Some protein surfaces offer a binder one obvious greasy pocket. This one, on the phage-like protein YoqJ from an unclassified Flavobacterium, offers a mixture. Lys111, Lys138 and Lys139 bring positive charge, with Asp127 and Asp135 close by as negative counterweights. Val75, Trp131, Leu113 and Leu114 supply hydrophobic patches, and the stretch from Tyr110 to Gln115 has backbone available for hydrogen bonds. A binder has to satisfy all three at once.

The target's sequence: MKHYLIFSGHLIDRPDRVQKRFPQENEEIIRLKIKKCVSEIKNNTNAELYGIAGGACGGDILFHEICDELQIPTVIYLTLPPDEFKKESVSYAGKNWDTRFDDLLKRKQYKILLQTNDSQQNSIWEDTNVWMLNDALKKGGEHVTLIALWNNKEGDNKGGTKHMIDIAEKAGVKREIIDSN

The binder is a nanobody, a single antibody domain that makes its contacts through three loops, CDR1, CDR2 and CDR3. Residues are numbered sequentially along each chain.

The starting nanobody: QVQLQESGGGTVQPGGSLKLSCSAAPEIFDLIDGTGWFRQAPGQEREFVAGIIYVNDITYYADSVKGRFTISRDNAMNAVYLQMNSVKAEDTAVYYCAAGEVYGDISEEKSYDYWGQGTQVTVSS

The two are predicted to dock like this:
């Protein structure tokens, strides 16, 4: 039996973010919370686990890396081609995030929603969330769990973690919320 | 045995039109989320023509066919079409449909799991 884990979570905070979601210094604490959640799921099932998540700095990259440690295969879902996605959602965080992103793409399969950057759609990030959810449901049926790293406060309506939680709820998908605070 | 089947190939005059079809076998319906058309002329490497990603029916075209060819999908029949208009001699080739969970670049052959046998299109006077 296959069980699919969808991950959605906050990115590393941009320097100008007014309300903190994921400060750079919280990486290790957040990593341990994600690992605890995934480990508990793995230890409580005999199902074959598969993961899917984006590629953004912060939660997404941590999820993929943790799943590697736990021998859970994952696929990376990118809204934009790799170089453009990295520019938009990884590189600003500095540190070693670019290197970790590149390493993941060398080792894992990834999908790209928009093969060029000239799309006229203004819902591309929401479309990616819908895509991830629909793929997971297609492959796992009722055996799908959303793991969300979220502060429970923010209305990030541009296809962020709140959007993913909302569509998963409407679809009846089990949700495991990790408090990012 | 046959997981993708092309049809609609044949001979057409320059400036004419032809519609190719790609049908997926029912057993792969849940294993594919995109289709690409590729073509190979004699003595040439196989090249990308057009592709469609099913989530929003987002379409992509090689520059050489943009404005002349249209890719479309009928999800009720799980079929993908390539409408070829204003055809040119340079369009003569074997056309292959490919489908899969499209990993990586839609224009790359390695992004596709399933391939058809090919159908000949010949543009001649």
């Amino acid at each position: 039996m296959k069980h699919y884990l969808i991950f959605s979570g906050h990115l590393i905070d941009r320097p100008d973010r007014v309300q903190k979601r994921f400060p750079q210094e919280n990486e290790e604490i957040i990593r341990l919370k994600i690992k605890k959640c995934v480990s508990e799921i793995k230890n409580n099932t005999n199902a074959e686990l598969y993961g899917i998540a984006g590629g953004a700095c912060g939660g997404d990259i941590l999820f993929h890396e943790i799943c590697d440690e736990l021998q859970i295969p994952t696929v990376i879902y990118l809204t934009l081609p790799p170089d453009e996605f990295k520019k938009e959602s990884v590189s600003y965080a500095g540190k070693n995030w670019d290197t970790r992103f590149d390493d993941l793409l060398k080792r894992k399969q990834y999908k790209i929603l928009l093969q060029t950057n000239d799309s006229q759609q203004n819902s591309i990030w929401e479309d990616t969330n819908v895509w991830m959810l629909n793929d997971a449901l297609k492959k796992g049926g009722e055996h799908v769990t959303l793991i969300a790293l979220w502060n429970n406060k923010e209305g990030d309506n541009k296809g962020g973690t709140k959007h993913m939680i909302d569509i998963a709820e409407k679809a009846g998908v089990k949700r495991e919320i990790i408090d990012s605070n | 045995q046959v997981q993708l089947q092309e049809s609609g190939g044949g001979t057409v005059q320059p400036g004419g039109s032809l519609k190719l079809s790609c049908s997926a076998a029912p057993e792969i319906f849940d294993l594919i989320d995109g289709t690409g058309w590729f073509r190979q002329a004699p003595g040439q490497e196989r090249e990308f023509v057009a592709g469609i990603i099913y989530v929003n029916d987002i379409t992509y075209y090689a520059d050489s066919v943009k404005g002349r060819f249209t890719i479309s999908r009928d999800n009720a029949m799980n079929a993908v079409y390539l409408q070829m208009n204003s055809v040119k001699a340079e369009d003569t080739a074997v056309y292959y449909c490919a489908a899969g969970e499209v990993y990586g670049d839609i224009s790359e052959e390695k992004s596709y799991d399933y391939w058809g046998q090919g159908t000949q299109v010949t543009v001649s006077s």

In the starting model, CDR1 places Asp33 in a salt bridge with the target's Lys111. CDR2 sets Val55 against Trp131 and Ile58 against Leu113, while Asn56 hydrogen-bonds to Asp127 and Tyr60 to the backbone of Leu113 and Gln115. CDR3 contributes Glu101, paired with Lys111 and Lys139, and Tyr103, packed among Val75, Gln109 and Lys111.

Everything here, the structures and the verdicts on binding alike, is computed from predicted complexes, not measured in a lab. Each variant below is compared with the current lead, the best design so far.

Q: Two CDR1 replacements come first: glutamine in place of Asp30 and lysine in place of Asp33. Would you expect them to destabilise the complex?

A: Yes, the complex is predicted to be much less stable, and the starting design remains the current lead. Asp33 holds the salt bridge to the target's Lys111, although it also sits near Asp135, a like charge. Asp30 only grazes Lys138. The variant yields no reliable placement, so its new contacts can't be read. A likely factor is that lysine at 33 would repel Lys111, but the two replacements aren't separated.

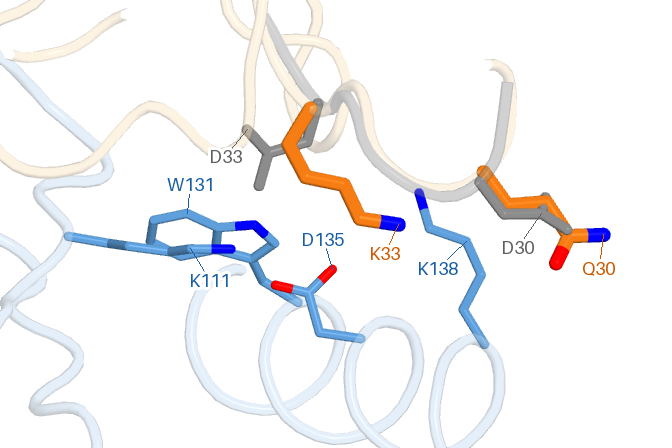
The replacements of Asp33 by lysine and Asp30 by glutamine, with the old side chains in gray, the new ones in orange and the target's Lys111, Trp131, Asp135 and Lys138 in blue, laid onto the earlier design's pose. Each close-up shows one of several predicted models, with close polar atoms joined by dashes; the text counts only contacts that most of the models share.

Q: Now CDR3, with aspartate in place of Glu108. Does this variant gain or lose affinity against the current lead?

A: It is predicted to lose a great deal, so the lead stands. This is a puzzle: Glu108 makes no steady contact with the target, and aspartate keeps the negative charge while shortening the side chain. The model of the variant is too uncertain to show what changes, and the contacts don't explain the loss.

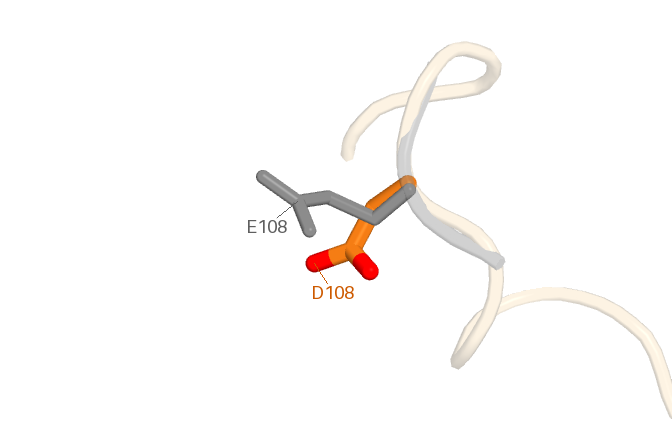
Aspartate in place of Glu108, laid onto the earlier design's pose, with no target residue close enough to be drawn.

Q: Does phenylalanine in place of Tyr103, in CDR3, bind the target more tightly than the current lead does?

A: No, it is predicted to bind far less tightly, and the lead is kept. Tyr103 packs on the target's Val75, Gln109 and Lys111. Phenylalanine keeps the aromatic ring and loses only the hydroxyl, yet the predicted interface is no longer dependable. The hydroxyl probably matters in these partly polar surroundings, though no hydrogen bond from it is seen in the lead.

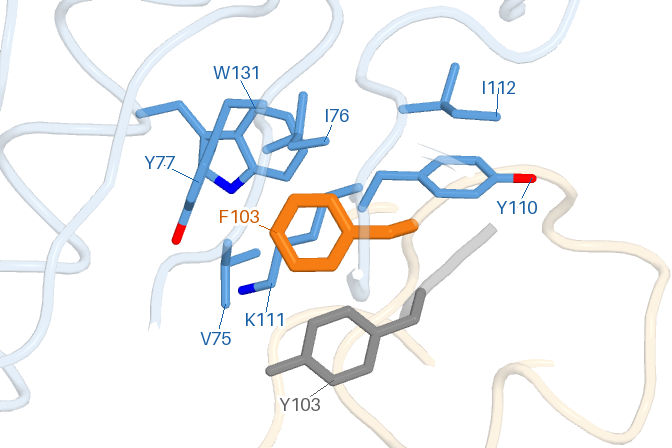
Phenylalanine in place of Tyr103, laid onto the earlier design's pose, near the target's Val75, Tyr110, Lys111 and Trp131.

Q: If a polar group is useful there, would glutamine in place of Tyr103 destabilise the complex?

A: Yes, and by a wide margin in the prediction; the lead doesn't change. Glutamine is polar but has no ring to lay against Val75, Gln109 and Lys111. No trustworthy arrangement emerges for it. Taken with the phenylalanine variant, this suggests the site uses both the ring and the hydroxyl of tyrosine.

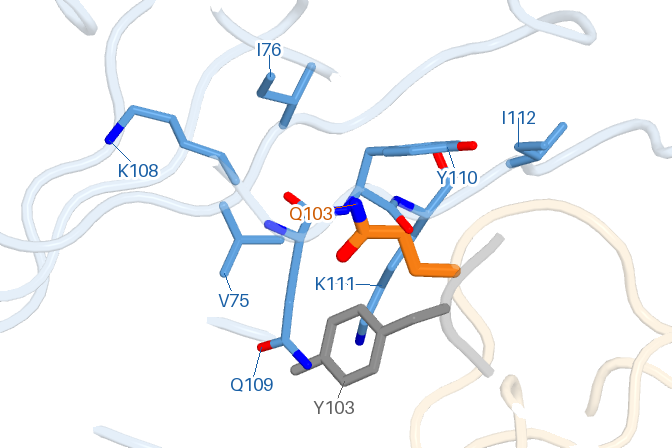
Glutamine in place of Tyr103, laid onto the earlier design's pose, near the target's Val75, Gln109, Tyr110 and Lys111.

Q: Take glycine in place of Asn56 in CDR2 together with proline in place of Asp105 in CDR3. Is affinity gained or lost?

A: Lost, and heavily, according to the prediction, so the lead carries on. Asn56 hydrogen-bonds to the target's Asp127, and glycine has no side chain with which to do that. Asp105 only brushes Gln115, but proline is rigid and could disturb the loop. The variant's binding position is unclear, and either replacement could be responsible.

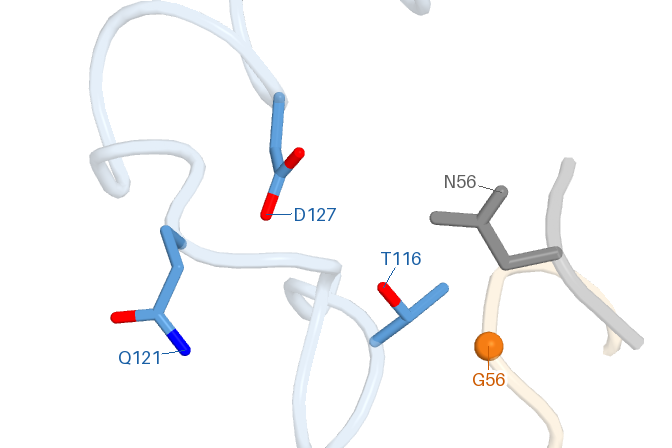
Glycine in place of Asn56, with the target's Thr116, Gln121 and Asp127.

Q: Does a variant with glycine in place of Asp33 (CDR1) and serine in place of Gly104 (CDR3) bind more tightly than the current lead?

A: No, it is predicted to bind much less tightly, and the lead holds. Glycine removes the charge that pairs with the target's Lys111. Gly104 bonds backbone to backbone with Tyr110, and its backbone also reaches Gln115. How much of that survives is unknown, because the model gives no settled pose. Losing the salt bridge is a plausible contributor, but serine's share is untested.

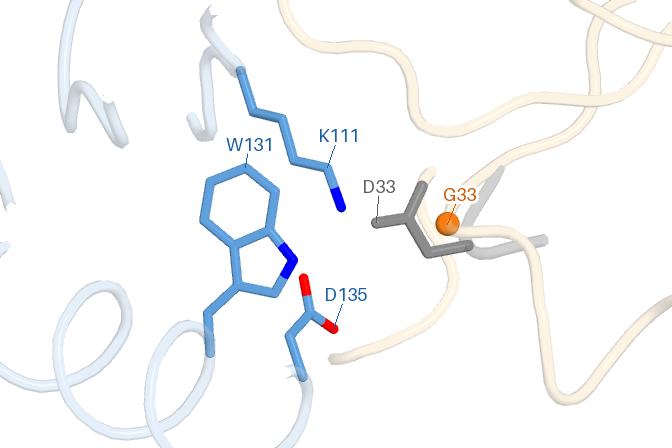
Glycine in place of Asp33, laid onto the earlier design's pose, near the target's Lys111, Trp131 and Asp135.

Q: Back to Tyr103. With lysines nearby, does aspartate in its place destabilise the complex?

A: Yes, severely, by the prediction, and the lead is unchanged. A negative charge near Lys111 sounds attractive, but aspartate is small and has no ring to replace tyrosine's packing on Val75, Gln109 and Lys111. Charge alone apparently doesn't make up for that, though the variant's own contacts can't be resolved.

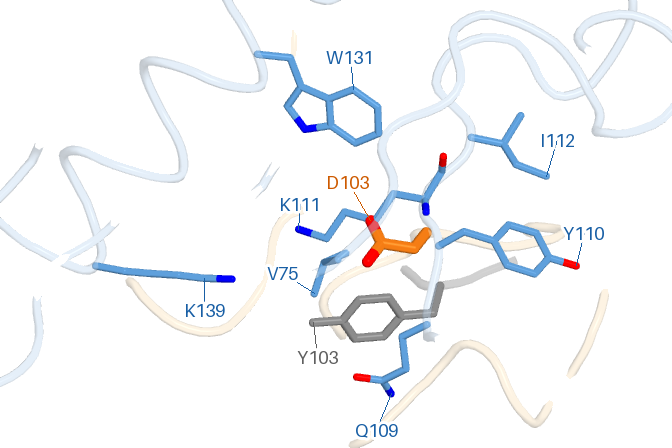
Aspartate in place of Tyr103, laid onto the earlier design's pose, near the target's Val75, Gln109, Lys111 and Lys139.

Q: In CDR2, tyrosine replaces Ile53 and isoleucine replaces Asn56. Does the pair gain or lose affinity?

A: It is predicted to lose affinity, clearly though less drastically than the variants so far, and the lead stays. Ile53 lightly touches the target's Ile112, Leu113 and Gln115, while Asn56 hydrogen-bonds to Asp127. Isoleucine can't form that side-chain bond, which may be part of the cost. Tyrosine's bulk may be another, and the uncertain model doesn't say which weighs more.

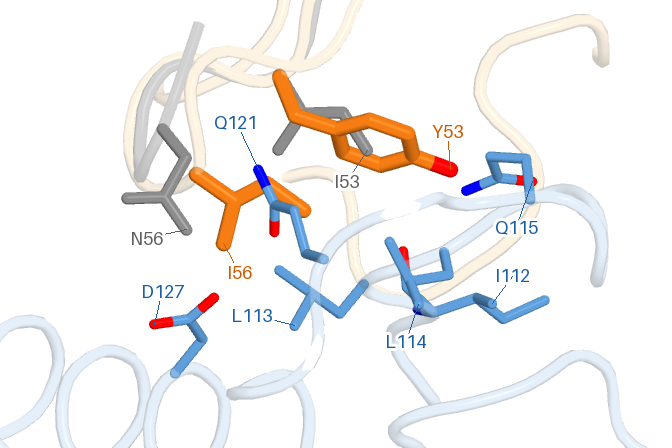
Isoleucine in place of Asn56 and tyrosine in place of Ile53, laid onto the earlier design's pose, near the target's Leu113, Leu114, Gln115 and Asp127.

Q: Does arginine in place of Glu101, in CDR3, bind the target more tightly than the current lead?

A: No, far less tightly in the prediction, and the lead is retained. Glu101 forms salt bridges with the target's Lys111 and Lys139. Arginine reverses the charge, so attraction should become repulsion, which fits the loss of any confident placement.

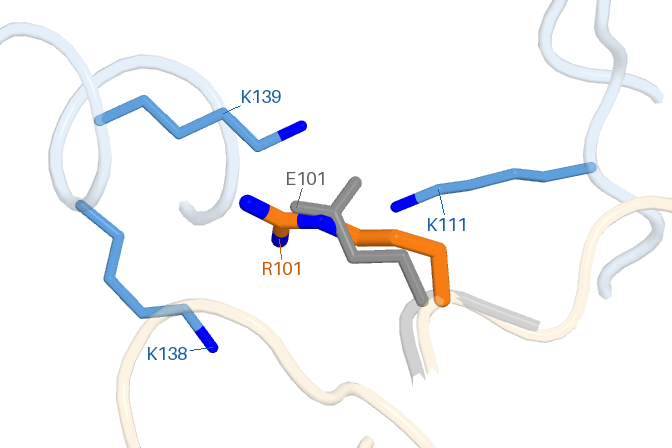
Arginine in place of Glu101, laid onto the earlier design's pose, near the target's Lys111, Lys138 and Lys139.

Q: Two more CDR3 replacements: tyrosine for Val102 and threonine for Ile106. Is the complex destabilised?

A: Yes, strongly so in the prediction, leaving the lead in place. Val102 just grazes the target's Lys111. Ile106 does more, packing on Gln115 and hydrogen-bonding to it through its backbone. Threonine is smaller and less greasy, so weaker packing is one possible cause, but the larger tyrosine could equally be at fault. The new pose is too unsure to decide.

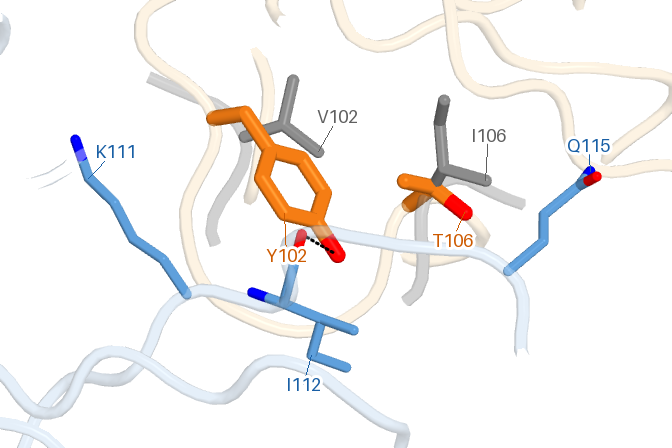
Tyrosine in place of Val102 and threonine in place of Ile106, with the target's Lys111, Ile112 and Gln115.

Q: Tryptophan now replaces Glu101, with proline in place of Ile106. Does affinity go up or down?

A: Neither; predicted affinity is about the same, and the lead is not replaced. The salt bridges to Lys111 and Lys139 disappear, but tryptophan packs on the target's Asp135, Lys138 and Lys139. Proline still packs on Gln115 without the backbone hydrogen bond. Elsewhere, Ile58 packs on Leu114 and the backbone of Val102 bonds to Lys111. A broad, neutral ring can rest against lysine side chains without repelling them, which may help offset the lost charge pairs.

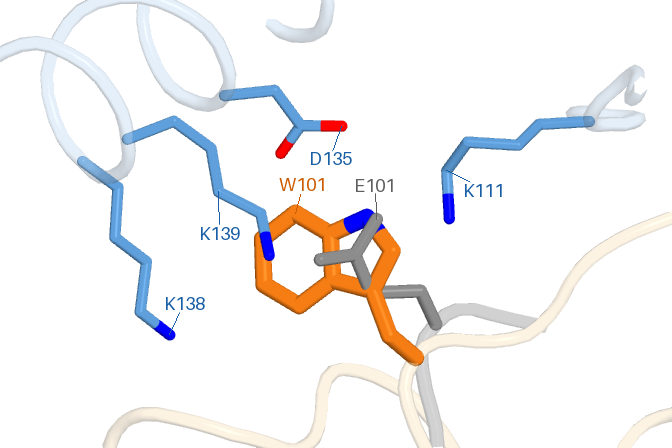
Tryptophan in place of Glu101, with the target's Lys111, Asp135, Lys138 and Lys139.

Q: Does a variant with leucine in place of Tyr60 (CDR2) and glutamate in place of Gly104 (CDR3) bind more tightly than the lead?

A: No, just about as tightly, by the prediction, so the lead remains. Leucine still packs on the target's Gln115 but gives up the side-chain hydrogen bonds to the backbone of Leu113 and Gln115. Glutamate preserves the backbone bonds of position 104 to Tyr110 and Gln115 and adds packing on Tyr110. Glu101 also ends up near Asp135, a like charge. Gains and losses may roughly cancel.

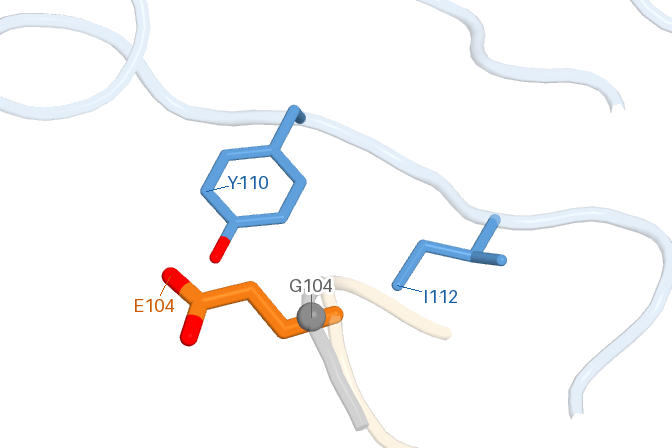
Glutamate in place of Gly104, with the target's Tyr110 and Ile112.

Q: Phenylalanine replaces Ile32 in CDR1 and glutamate replaces Asp105 in CDR3. Would you expect a less stable complex?

A: No, the complex is predicted to be more stable, and this variant becomes the current lead. The contacts at the two sites change little. Phe32 only grazes the target's Lys138, where Ile32 had a backbone hydrogen bond, and Glu105 lightly touches Ile112 and Gln115. Tyr60 gains packing on Thr116. Glutamate's extra length may help it reach, but the pair can't be untangled here.

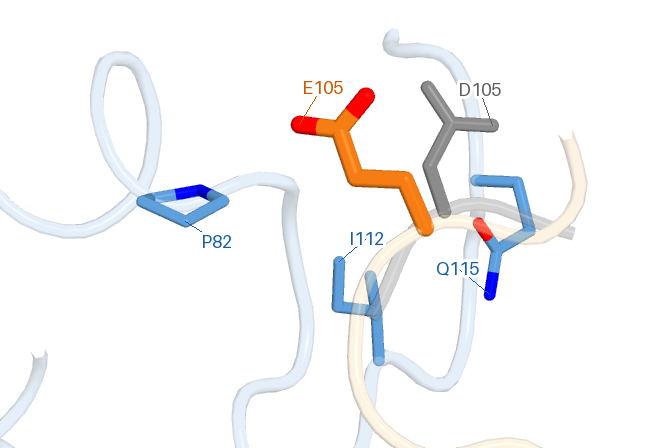
Glutamate in place of Asp105, with the target's Pro82, Ile112 and Gln115.

Q: Starting from that new lead, leucine replaces both Ile53 and Ile58 in CDR2. Is affinity gained or lost?

A: Gained, in the prediction, and both leucines are carried forward. Leu53 now packs on the target's Gln115, which Ile53 merely touched. Leu58 grazes Leu114 much as isoleucine did. In CDR1, the backbones of Asp30 and Phe32 both hydrogen-bond to Lys138. Leucine has the same size and greasiness as isoleucine but a different branching, which may suit position 53 better.

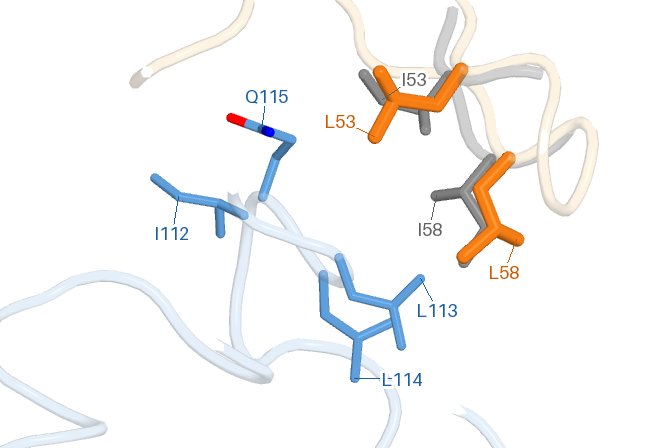
Leucine in place of Ile53 and Ile58, with the target's Ile112, Leu113, Leu114 and Gln115.

Q: Does putting aspartate back in place of Glu105, with the rest of the lead untouched, give tighter binding?

A: No, the predicted binding is far weaker, and Glu105 stays. The charge is the same but the side chain is shorter. It loses a light touch on the target's Pro82, and Tyr103 no longer packs on Val75. Length seems to matter here, although such small contact changes hardly account for so large a drop.

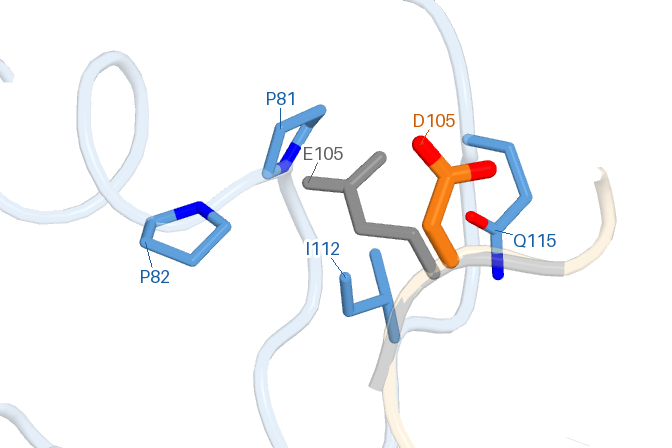
Aspartate in place of Glu105, with the target's Pro81, Pro82, Ile112 and Gln115.

Q: Would valine in place of Leu53, in CDR2, destabilise the complex?

A: Yes, it is predicted to be clearly less stable, and the lead keeps its leucine. Valine is shorter and only skims the target's Leu113 and Gln115, where leucine packs on Gln115. The backbone hydrogen bond from Phe32 to Lys138 is also gone. The lost reach probably explains part of the drop.

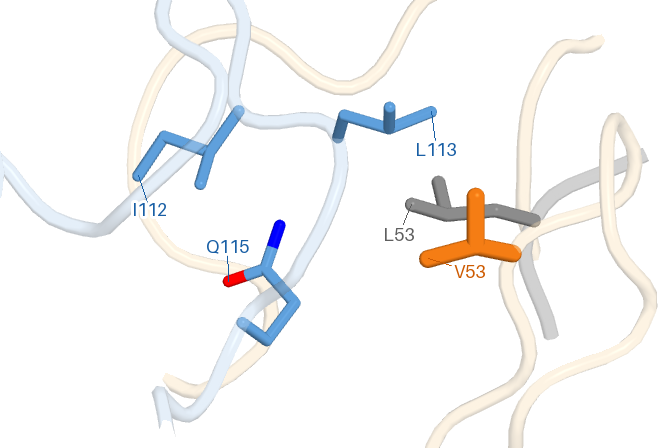
Valine in place of Leu53, with the target's Ile112, Leu113 and Gln115.

Q: In CDR1, lysine replaces Leu31 and glutamine replaces Asp33. Does this variant gain or lose affinity?

A: It is predicted to lose a great deal, and the lead is unaltered. Leu31 lightly touches the target's Lys138, so a lysine there brings two positive charges together. Glutamine is neutral and can't keep Asp33's salt bridge with Lys111. Both changes look unfavorable on charge, but their shares are unknown, and no clear pose results.

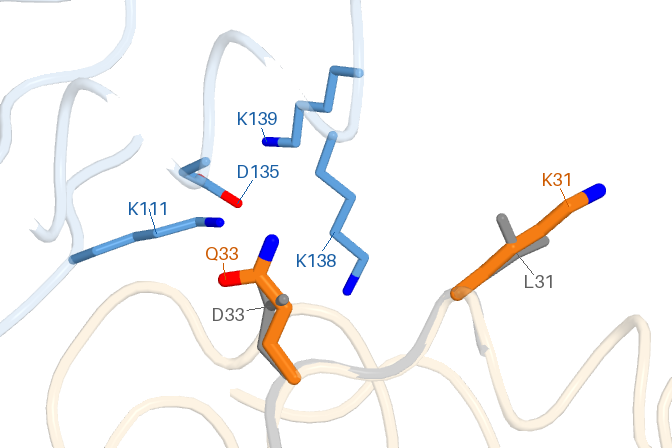
Glutamine in place of Asp33 and lysine in place of Leu31, laid onto the earlier design's pose, near the target's Lys111, Asp135, Lys138 and Lys139.

Q: Does serine in place of Phe29, also in CDR1, bind the target more tightly than the current lead does?

A: Yes, more tightly, by the prediction, and serine is adopted into the lead. Neither residue makes steady contact with the target, so any benefit must be indirect. What does change is nearby: Leu31 now packs on Lys138 instead of grazing it. The small, polar serine may let the loop settle differently, but that is only a guess.

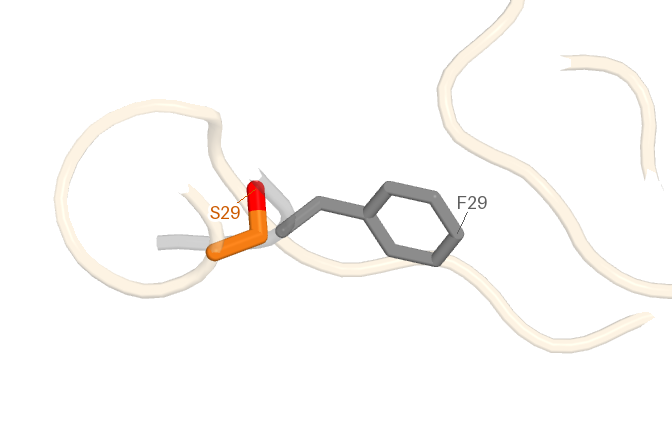
Serine in place of Phe29, with no target residue close enough to be drawn.

That last lead is the overall best, predicted to bind far better than the starting design. It carries serine at 29, phenylalanine at 32, leucine at 53 and 58, and glutamate at 105.

The final nanobody: QVQLQESGGGTVQPGGSLKLSCSAAPEISDLFDGTGWFRQAPGQEREFVAGILYVNDLTYYADSVKGRFTISRDNAMNAVYLQMNSVKAEDTAVYYCAAGEVYGEISEEKSYDYWGQGTQVTVSS

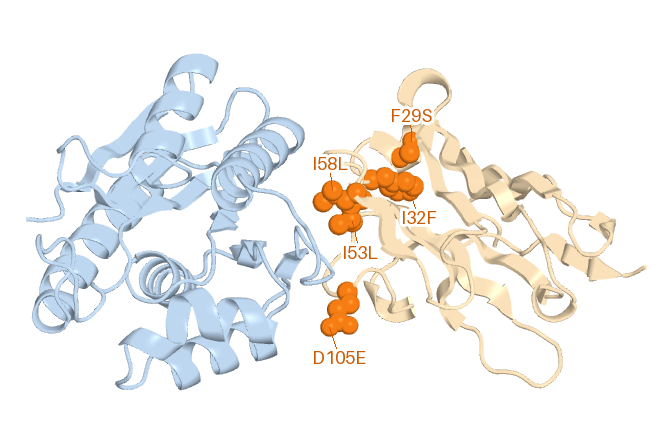
The whole final complex, with the target in pale blue, the binder in pale orange and the side chains that differ from the start shown as orange spheres.

So what does this target want from a binder? The predictions favor negative charge facing its lysines. Asp33 pairs with Lys111, and every variant that removes it falls sharply, though always alongside a second replacement. Glu101 pairs with Lys111 and Lys139; arginine there is heavily penalised, while tryptophan, tested together with proline at 106, roughly holds level. The thing to avoid is positive charge on the binder facing these lysines.

Position 103 wants tyrosine itself. Phenylalanine, glutamine and aspartate each fail badly on their own, so neither a ring nor polarity nor charge is enough alone.

Around Gln115, the predictions favor greasy side chains of the right length. Leucine at 53 beats valine in a direct comparison, and Ile106 and Tyr60 pack there too, although position 60 tolerates leucine when Gly104 becomes glutamate. At 105, glutamate is strongly preferred to aspartate in the later lead. Asn56, which bonds to Asp127 in the starting model, is best left alone: both variants that change it do worse, but each carries a second change.

Finally, residues that don't touch the target still count. Shortening Glu108 is costly and replacing Phe29 with serine helps, and the contacts fully explain neither. The predictions favor keeping the first and treating the CDR1 loop as something to tune, with backbone bonds and Leu31 both meeting Lys138.